Changes to a nanobody modelled against a SnoaL-like protein

The target is a SnoaL-like domain-containing protein from Actinomycetes, and the sequence used may be a single domain of it. The site spans helices, strands and loops, with a hydrophobic patch bordered by polar, often acidic, residues. Nothing here is measured in the laboratory: structures and effects on binding alike are computed predictions.

Target sequence: MTAEASAATRAAVLEHVAAFNAHDTDRLLAGLHEDVVWATGSDLFRGTAQLRDAVFDVGLWEMRPSLAVRTLLVEGGAAAGTFREVFVVGDERREVDIAVFVTVHDAVIRTVTVFREGSADVEPPRDPGGGG

Starting nanobody sequence: QVQLQESGGGLVQAGGSLRLSCAAAGRTSSIIAIGWFRQAPGKEREFVGTMWLLSGKTYYADSVKGRFIISRDNAKNTVYLQMNSLKPEDTAVYYCAAATYGWGVKSNYDYWGQGTQVTVSS

Modelled complex:
């Protein structure tokens, strides 16, 4: 029933947050389907191998990031939430809000879409480039 | 609060090499990553590569992997793009960009340089 699916979805999302806060790449990836689709701004990653190489094993944990759940809505195999993300760069503590949309099938995360406060994918204003 | 300036662009023959510089000023301690992008006339801007400044680890687009190398000089707050085995297809305006409040490979760059032209002739 939908209640059981919602409970499994909530558990998968909360385990992902716990693994992230433990800075444990193997634990974090274990909750994702091997063919997971992960979108953040203009980045699209397919599969846990690409996520490991491009996102998690590039020094992310050196910033000591953490996520705190602010809201989490779950319906069946879908979740949407807002999180407070805290990290350190140099001597500077940073805090931003993110919004995340997740789908879960068979207790593993299948898709993740992340939006970050402050315009995560701002490009420079387009110059028609030599239109002259 | 971060300013970036590219330099080192120019005209080079196919097969040649060129090194671009991205000098950072302002609140440089807030920079998480420096990325390189390029845009040829009539095309969408394309990701070239990035360096995470805390670890020094790099990630490259497949089209340049093995030919382009990102490096840095921390004393000068400068990141370099060494471009080897250049092809006419590498002709573009090259931009460096800085990420200060998020992370990704191709996204979360909130400060951009003005660009430097690289032209590869046959």
């Amino acid at each position: 029933m939908t209640a059981e699916a919602s409970a499994a979805t909530r558990a998968a999302v909360l385990e992902h947050v716990a693994a992230f806060n433990a800075h444990d790449t193997d634990r974090l990836l274990a909750g994702l389907h091997e063919d997971v689709v992960w979108a953040t701004g203009s980045d699209l990653f397919r599969g846990t191998a690409q996520l490991r190489d491009a996102v998690f094993d590039v020094g992310l944990w050196e910033m000591r990031p953490s996520l705190a759940v602010r809201t989490l809505l779950v319906e069946g195999g879908a979740a949407a939430g807002t999180f407070r993300e805290v990290f350190v760069v140099g001597d500077e503590r940073r805090e931003v809000d993110i919004a995340v949309f997740v789908t879960v099938h068979d207790a593993v995360i299948r898709t993740v879409t992340v939006f970050r406060e402050g315009s995560a994918d701002v490009e420079p204003p387009r110059d028609p480039g030599g239109g002259g | 609060q971060v300013q970036l300036q590219e330099s080192g662009g120019g005209l080079v023959q196919a097969g040649g090499s060129l090194r671009l510089s991205c000098a950072a000023a302002g609140r440089t301690s807030s920079i998480i990553a420096i990325g390189w992008f390029r845009q040829a006339p009539g095309k969408e801007r394309e990701f070239v590569g990035t360096m995470w400044l805390l670890s020094g680890k790099t990630y490259y687009a497949d089209s340049v992997k093995g030919r382009f190398i990102i490096s840095r000089d921390n004393a000068k707050n400068t990141v370099y793009l060494q471009m080897n085995s250049l092809k006419p297809e590498d002709t573009a305006v090259y931009y460096c960009a800085a990420a200060t409040y998020g992370w990704g490979v191709k996204s979360n760059y909130d400060y951009w340089g003005q660009g430097t032209q690289v032209t590869v002739s046959s």

Residues are numbered sequentially along each chain, not by an antibody scheme. At the start, the binder's CDR1 lies against target Met63, Phe87, Val89 and Glu92, and CDR2 follows the helical stretch around target Val58. CDR3 reaches across the hydrophobic patch to the edge bearing target Asp43. Each design is compared with the template, the best sequence up to that point.

Design 1 combines I31L and I32V in CDR1 with G102P in CDR3, and is predicted to strengthen binding. Where glycine only grazed target Arg116, Pro102 rests against target Leu60, Met63 and Phe87. Val32 keeps target Met63 and Val89 but gives up Phe87, while Leu31 remains peripheral. Binder Trp103 also gains contact with target Phe20 and a hydrogen bond to Glu85. Proline may both cover the patch and stiffen the loop, though the changes share the credit. This design becomes the template.

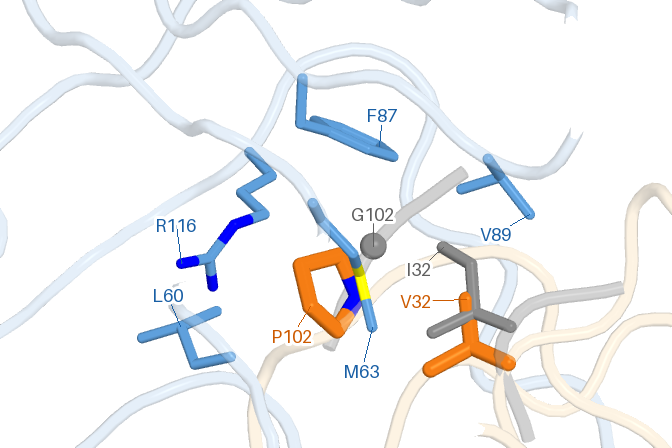
I32V and G102P near target Leu60, Met63, Phe87 and Val89, with old side chains in gray, new ones in orange and target residues in blue. The close-ups each come from a single predicted structure, whose polar contacts are dashed; the discussion ignores those that don't recur across predictions.

Design 2, with R27H and V32M in CDR1 and N108T in CDR3, is predicted to weaken binding greatly. His27 cannot hold the salt bridge that arginine made with target Glu92. Met32 keeps valine's partners, and Thr108 hydrogen bonds to target Asp121 instead of Ser119. Binder Ser107 also loses bonds to the backbone of target Thr40 and Ser42. The missing charge pair and the loosened CDR3 are both plausible causes, and the template stays.

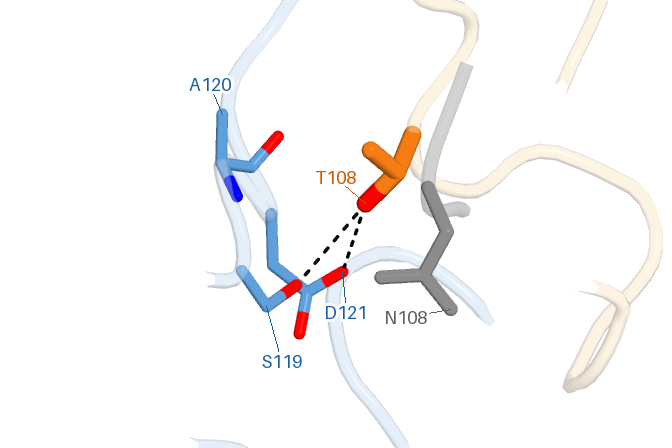
N108T beside target Ser119, Ala120 and Asp121.

Design 3 pairs A33S in CDR1 with W103F in CDR3 and is predicted to strengthen binding. Position 33 has no steady contact before or after. Phe103 still meets target Phe20, Leu60 and Glu85, but lacks tryptophan's hydrogen bond to Glu85 and its reach to Val55, Phe56 and Arg116. Binder Asn108 switches from target Ser119 to Arg116. The contacts do not readily explain the gain, although a smaller ring may fit more easily. Both changes enter the template.

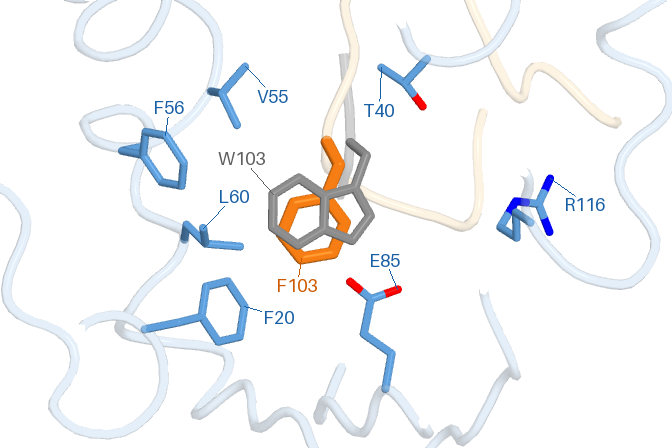
W103F among target Phe20, Val55, Phe56, Leu60, Glu85 and Arg116.

Design 4 carries S55T in CDR2 with Y101L and N108D in CDR3, and leaves predicted binding about the same. Thr55 keeps the hydrogen bond to the backbone of target Val58 and adds packing there. Leu101 retains only target Phe87, losing tyrosine's bond to Glu85 and its contact with Val96 and Arg116. Asp108 trades target Arg116 for Ser119 and sits near the like-charged Asp121. A new salt bridge from binder Lys57 to target Asp53 may help offset these costs. The template is unchanged.

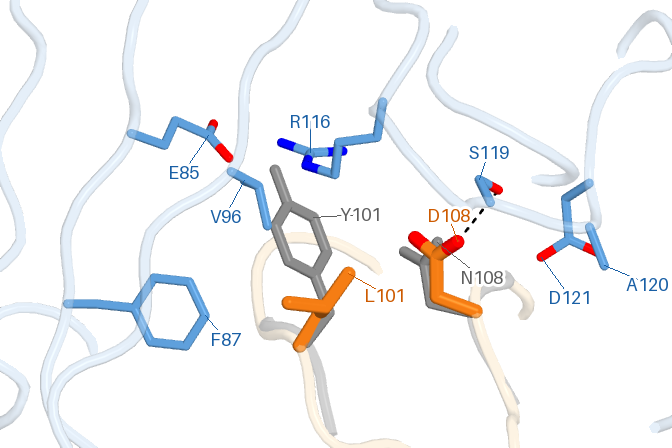
Y101L and N108D with target Glu85, Phe87, Val96, Arg116, Ser119 and Asp121.

In design 5, S30L in CDR1, K57H in CDR2 and Y101E in CDR3 have little net effect on predicted binding. Leu30 loses the backbone hydrogen bond to target Arg94. His57 bonds to the backbone of target Asp53, where lysine bonded to that of Asp57. Glu101 stays on target Phe87 and exchanges the Glu85 hydrogen bond for a salt bridge with Arg116, which binder Asn108 releases. One set of polar contacts appears to substitute for another, and none of the changes is kept.

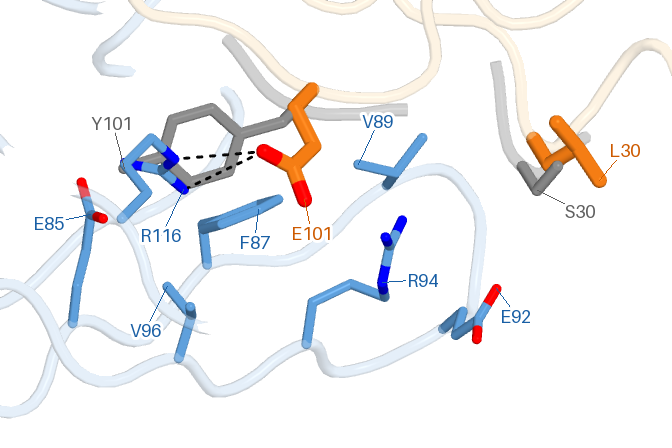
Y101E and S30L with target Glu85, Phe87, Val89, Arg94 and Arg116.

Design 6 joins K57H to P102I and is predicted to weaken binding. His57 preserves lysine's bond to the backbone of target Asp57, and Ile102 touches the same hydrophobic residues as proline. Further along CDR3, however, Ser107 loses hydrogen bonds to the backbone of target Ser42 and Asp43. Proline may therefore supply a loop shape that a hydrophobic side chain alone does not. The template is retained.

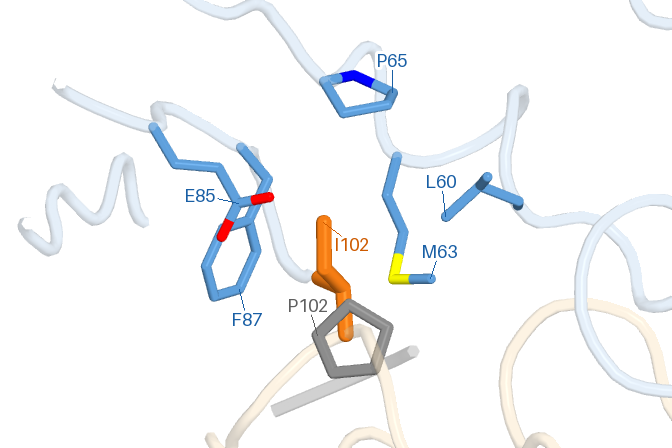
P102I against target Leu60, Met63 and Phe87.

With L54F in CDR2 and F103H in CDR3, design 7 is predicted to bind about as well as the template. Phe54 leaves target Glu62 for Gly59, Leu60 and Met63. His103 keeps the packing on target Phe20, Leu60 and Glu85 and adds a hydrogen bond to Glu85. Burying a more polar ring may cost what that bond returns. Neither change is carried forward.

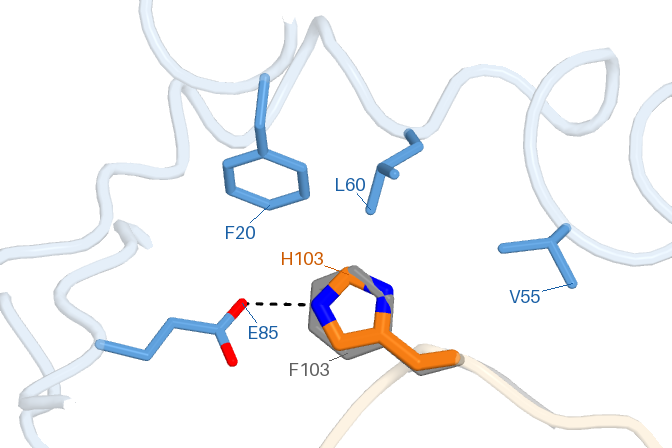
F103H among target Phe20, Val55, Leu60 and Glu85.

Design 8, combining S30L and F103G, also leaves predicted binding essentially unchanged. Leu30 exchanges the backbone bond to target Arg94 for contact with Glu92. Gly103 gives up the ring's packing and only brushes target Thr40, Phe45 and Val55, and binder Ser107 loses some backbone bonds. Binder Lys57 gains a salt bridge with target Asp53, which may compensate. A ring at position 103 thus seems dispensable in this setting, but the template remains as it was.

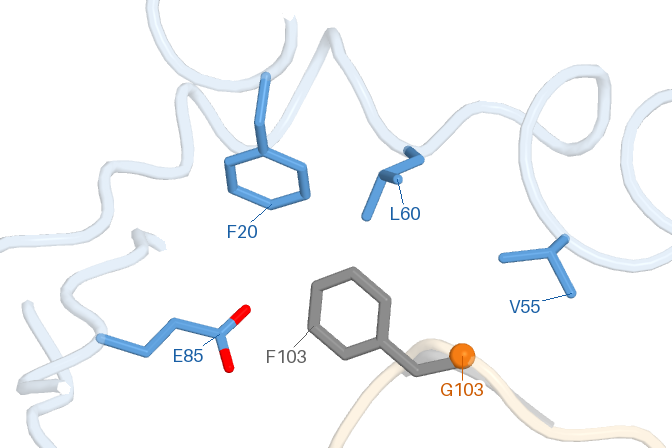
F103G with target Phe20, Val55, Leu60 and Glu85.

Design 9 introduces S30Y in CDR1 and Y109D in CDR3, and is predicted to weaken binding. Tyr30 lies against target Glu92 and loses the Arg94 bond, much as leucine did without a net penalty. Binder Tyr109 had no steady target contact, and aspartate merely skims target Val122. Yet binder Ser107 loses its bond to the target Asp43 backbone, and Asn108 its bond to Arg116. Tyr109 may support CDR3 from within the binder. Both changes are dropped.

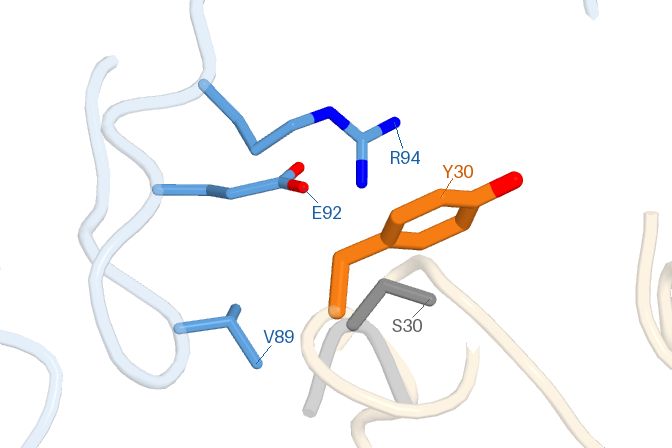
S30Y near target Val89, Glu92 and Arg94.

Design 10 brings together L31D, W52D and S107Y, one in each CDR, and is predicted to weaken binding sharply. The model cannot place this binder reliably, so its new contacts are unknown. In the template, Trp52 covers target Val58, and Ser107 hydrogen bonds to target Thr40, Ser42 and Asp43. Replacing hydrophobic residues with acids near an acidic surface, or forcing a bulky ring into that polar network, could each be responsible. The template stands.

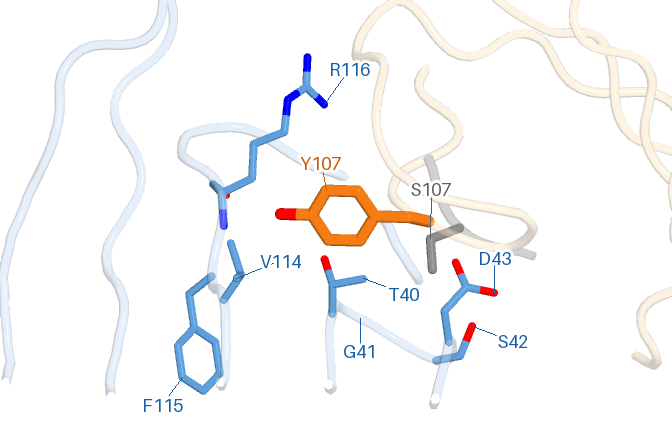
S107Y with target Thr40, Gly41, Ser42 and Asp43.

For design 11, S29K and L31Y in CDR1 together with P102D are predicted to weaken binding. Both CDR1 positions remain at the fringe, near target Val89. Asp102 occupies proline's place on target Leu60, Met63 and Phe87, putting a charge on a hydrophobic surface and close to the acidic Glu85. Binder Phe103 moves off target Phe20 and Leu60 toward Trp38, Thr40 and Val55. The mismatch at position 102 is the likeliest cause, and the design is set aside.

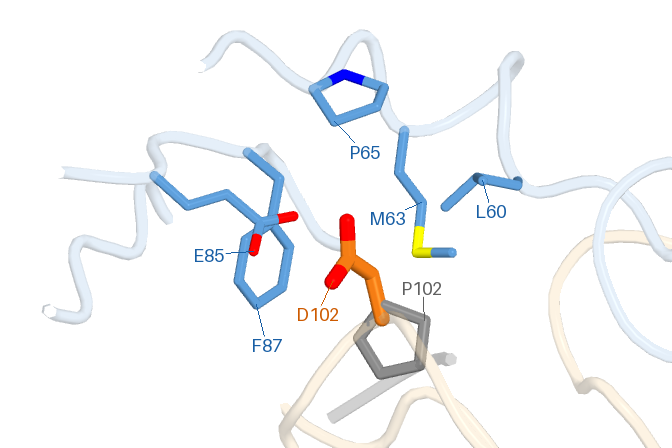
P102D among target Leu60, Met63, Glu85 and Phe87.

Design 12 changes adjacent CDR3 residues, P102A and F103V, and is predicted to weaken binding. Ala102 makes no steady contact, and Val103 only grazes target Thr40, Asp43 and Val55. Both positions thus leave the hydrophobic patch, and the binder shifts on the target. Since design 8 tolerates glycine at position 103, the loss of proline is the stronger suspect. The template does not change.

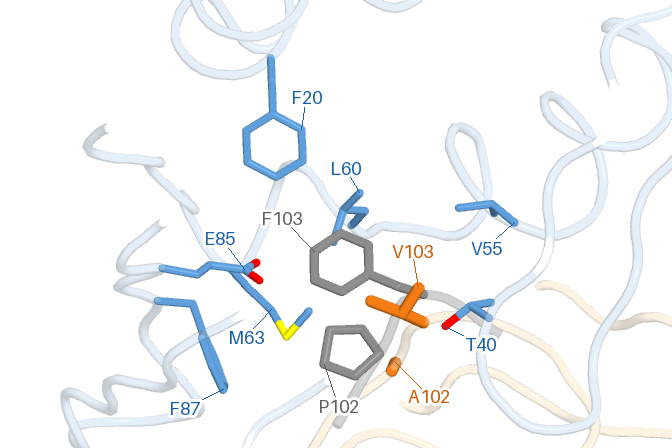
F103V and P102A with target Phe20, Thr40, Val55, Leu60, Met63 and Phe87.

P102G and S107N, in design 13, are likewise predicted to weaken binding. Gly102 keeps only faint contact with target Leu60 and Met63. Asn107 still hydrogen bonds to target Thr40 and Asp43 but lacks serine's bonds to the backbone of Ser42 and Asp43. Target Arg116 bonds to binder Tyr101 instead of Asn108. CDR3 appears less firmly held at both changed positions, and neither change is adopted.

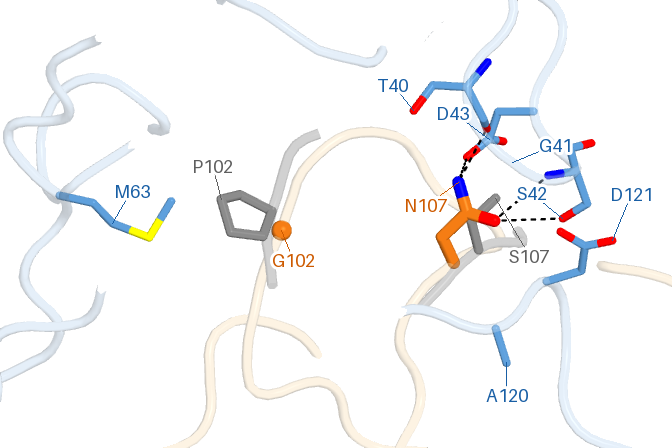
S107N and P102G with target Thr40, Ser42, Asp43 and Met63.

Design 14 pairs T100E with P102G in CDR3 and is predicted to weaken binding. Glu100 loses threonine's backbone hydrogen bond to target Arg94 and forms no salt bridge in its place. Gly102 has no steady contact, and binder Phe103 drifts from target Phe20 and Glu85 toward Trp38, Thr40 and Val55. The drift resembles that in design 11, suggesting that proline helps position its neighbor. The template is kept.

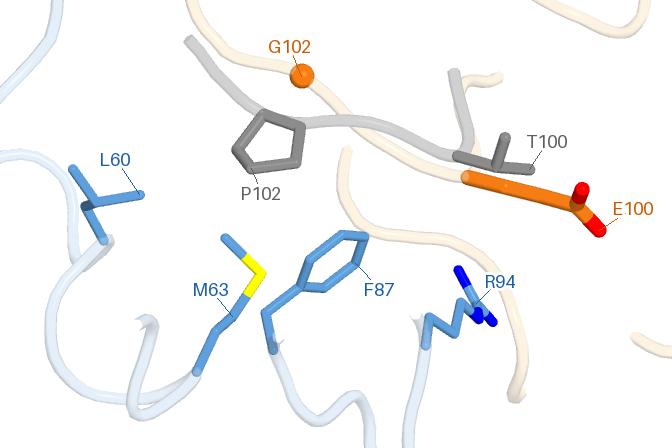
P102G and T100E with target Leu60, Met63, Phe87 and Arg94.

Design 15 combines K57H with S107D and is predicted to strengthen binding. His57 keeps the bond to the target Asp57 backbone and adds bonds to the backbone and side chain of Asp53, against which binder Tyr59 now packs. Asp107 replaces serine's wider network with packing and hydrogen bonds centered on target Ser42, despite the like charge of nearby Asp43. Designs 5 and 6 include K57H without a gain, so the benefit may depend on Asp107 or on the pair. Both changes pass into the template.

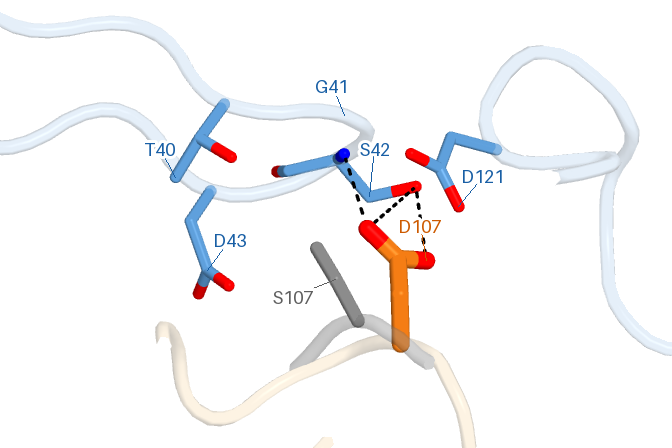
S107D beside target Thr40, Gly41, Ser42 and Asp43.

In design 16, Y59W in CDR2 and Y101Q in CDR3 are predicted to weaken binding. Trp59 still lies on target Asp53 and Ala54 but loses tyrosine's hydrogen bond to Gln50, and binder His57 loses its bond to the Asp53 side chain. Gln101 keeps target Phe87 and bonds to Arg116 rather than Glu85. Because designs 4 and 5 replace Tyr101 without a net loss, the disturbance in CDR2 may matter more. The template is unaltered.

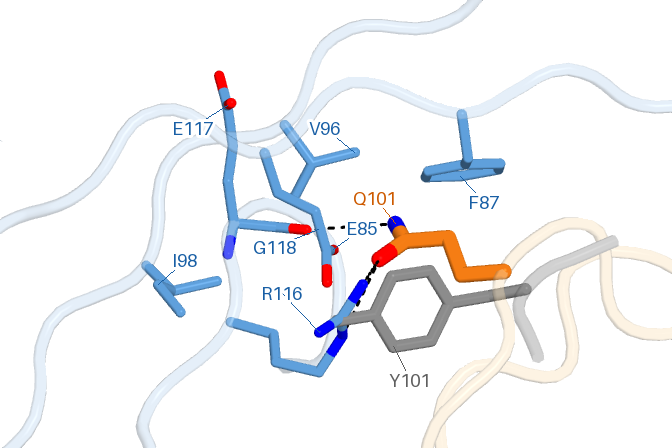
Y101Q with target Glu85, Phe87, Val96 and Arg116.

Design 17 restores starting residues through H57K, P102G and D107S, and is predicted to weaken binding substantially. Lys57 lacks histidine's bonds to target Asp53, while Ser107 recovers its earlier network. Gly102 hardly reaches target Leu60 and Met63, binder Phe103 leaves target Phe20, and the binder as a whole shifts. The large drop plausibly reflects undoing the gain of design 15 and removing proline at once. These changes are discarded.

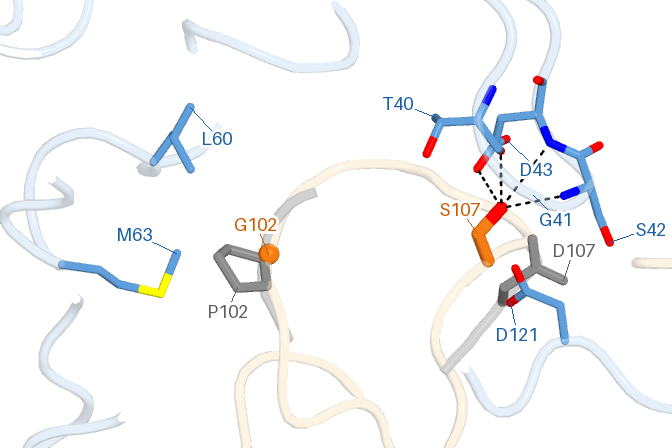
D107S and P102G with target Thr40, Ser42, Asp43, Leu60 and Met63.

The best overall is design 15, which carries I31L, I32V, A33S, K57H, G102P, W103F and S107D. Its interface is modelled with confidence, and it is predicted to bind far more strongly than the starting nanobody.

Final nanobody sequence: QVQLQESGGGLVQAGGSLRLSCAAAGRTSSLVSIGWFRQAPGKEREFVGTMWLLSGHTYYADSVKGRFIISRDNAKNTVYLQMNSLKPEDTAVYYCAAATYPFGVKDNYDYWGQGTQVTVSS

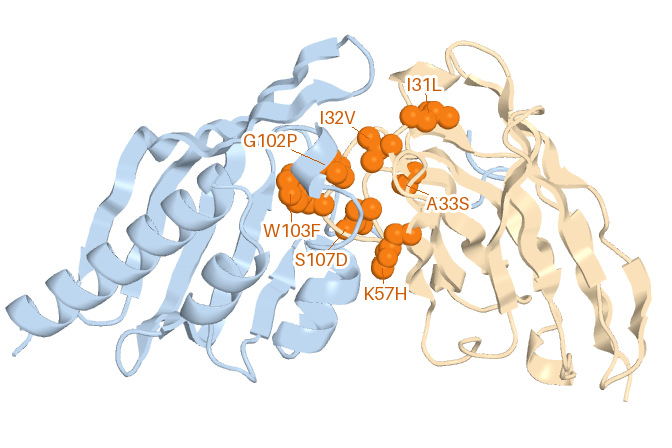
The whole final complex, with the target in pale blue, the binder in pale orange and side chains that differ from the start as orange spheres.

For this target, the predictions favor a rigid, nonpolar residue on the patch formed by Leu60, Met63 and Phe87. Binder Pro102 fills that role, and every design replacing it is predicted to bind more weakly, although always with other changes present. Binder Val32 extends the cover to target Val89, and Phe103 reaches target Phe20. Positions 101 and 103 carry aromatic rings in the best design but tolerate some quite different side chains.

Around the patch, the predictions favor well-placed polar groups: binder Arg27 opposite target Glu92, His57 and Tyr59 along target Asp53 and Gln50, Asp107 at target Ser42, and Asn108 at target Arg116. Binder Trp52 supplies hydrophobic cover for target Val58, and the backbone of Val105 and Lys106 holds target Asp43. The changes to avoid, on this combined evidence, are any replacement of Pro102, bulk at position 107, and acids in place of the binder's hydrophobic residues at positions 31, 52 and 109.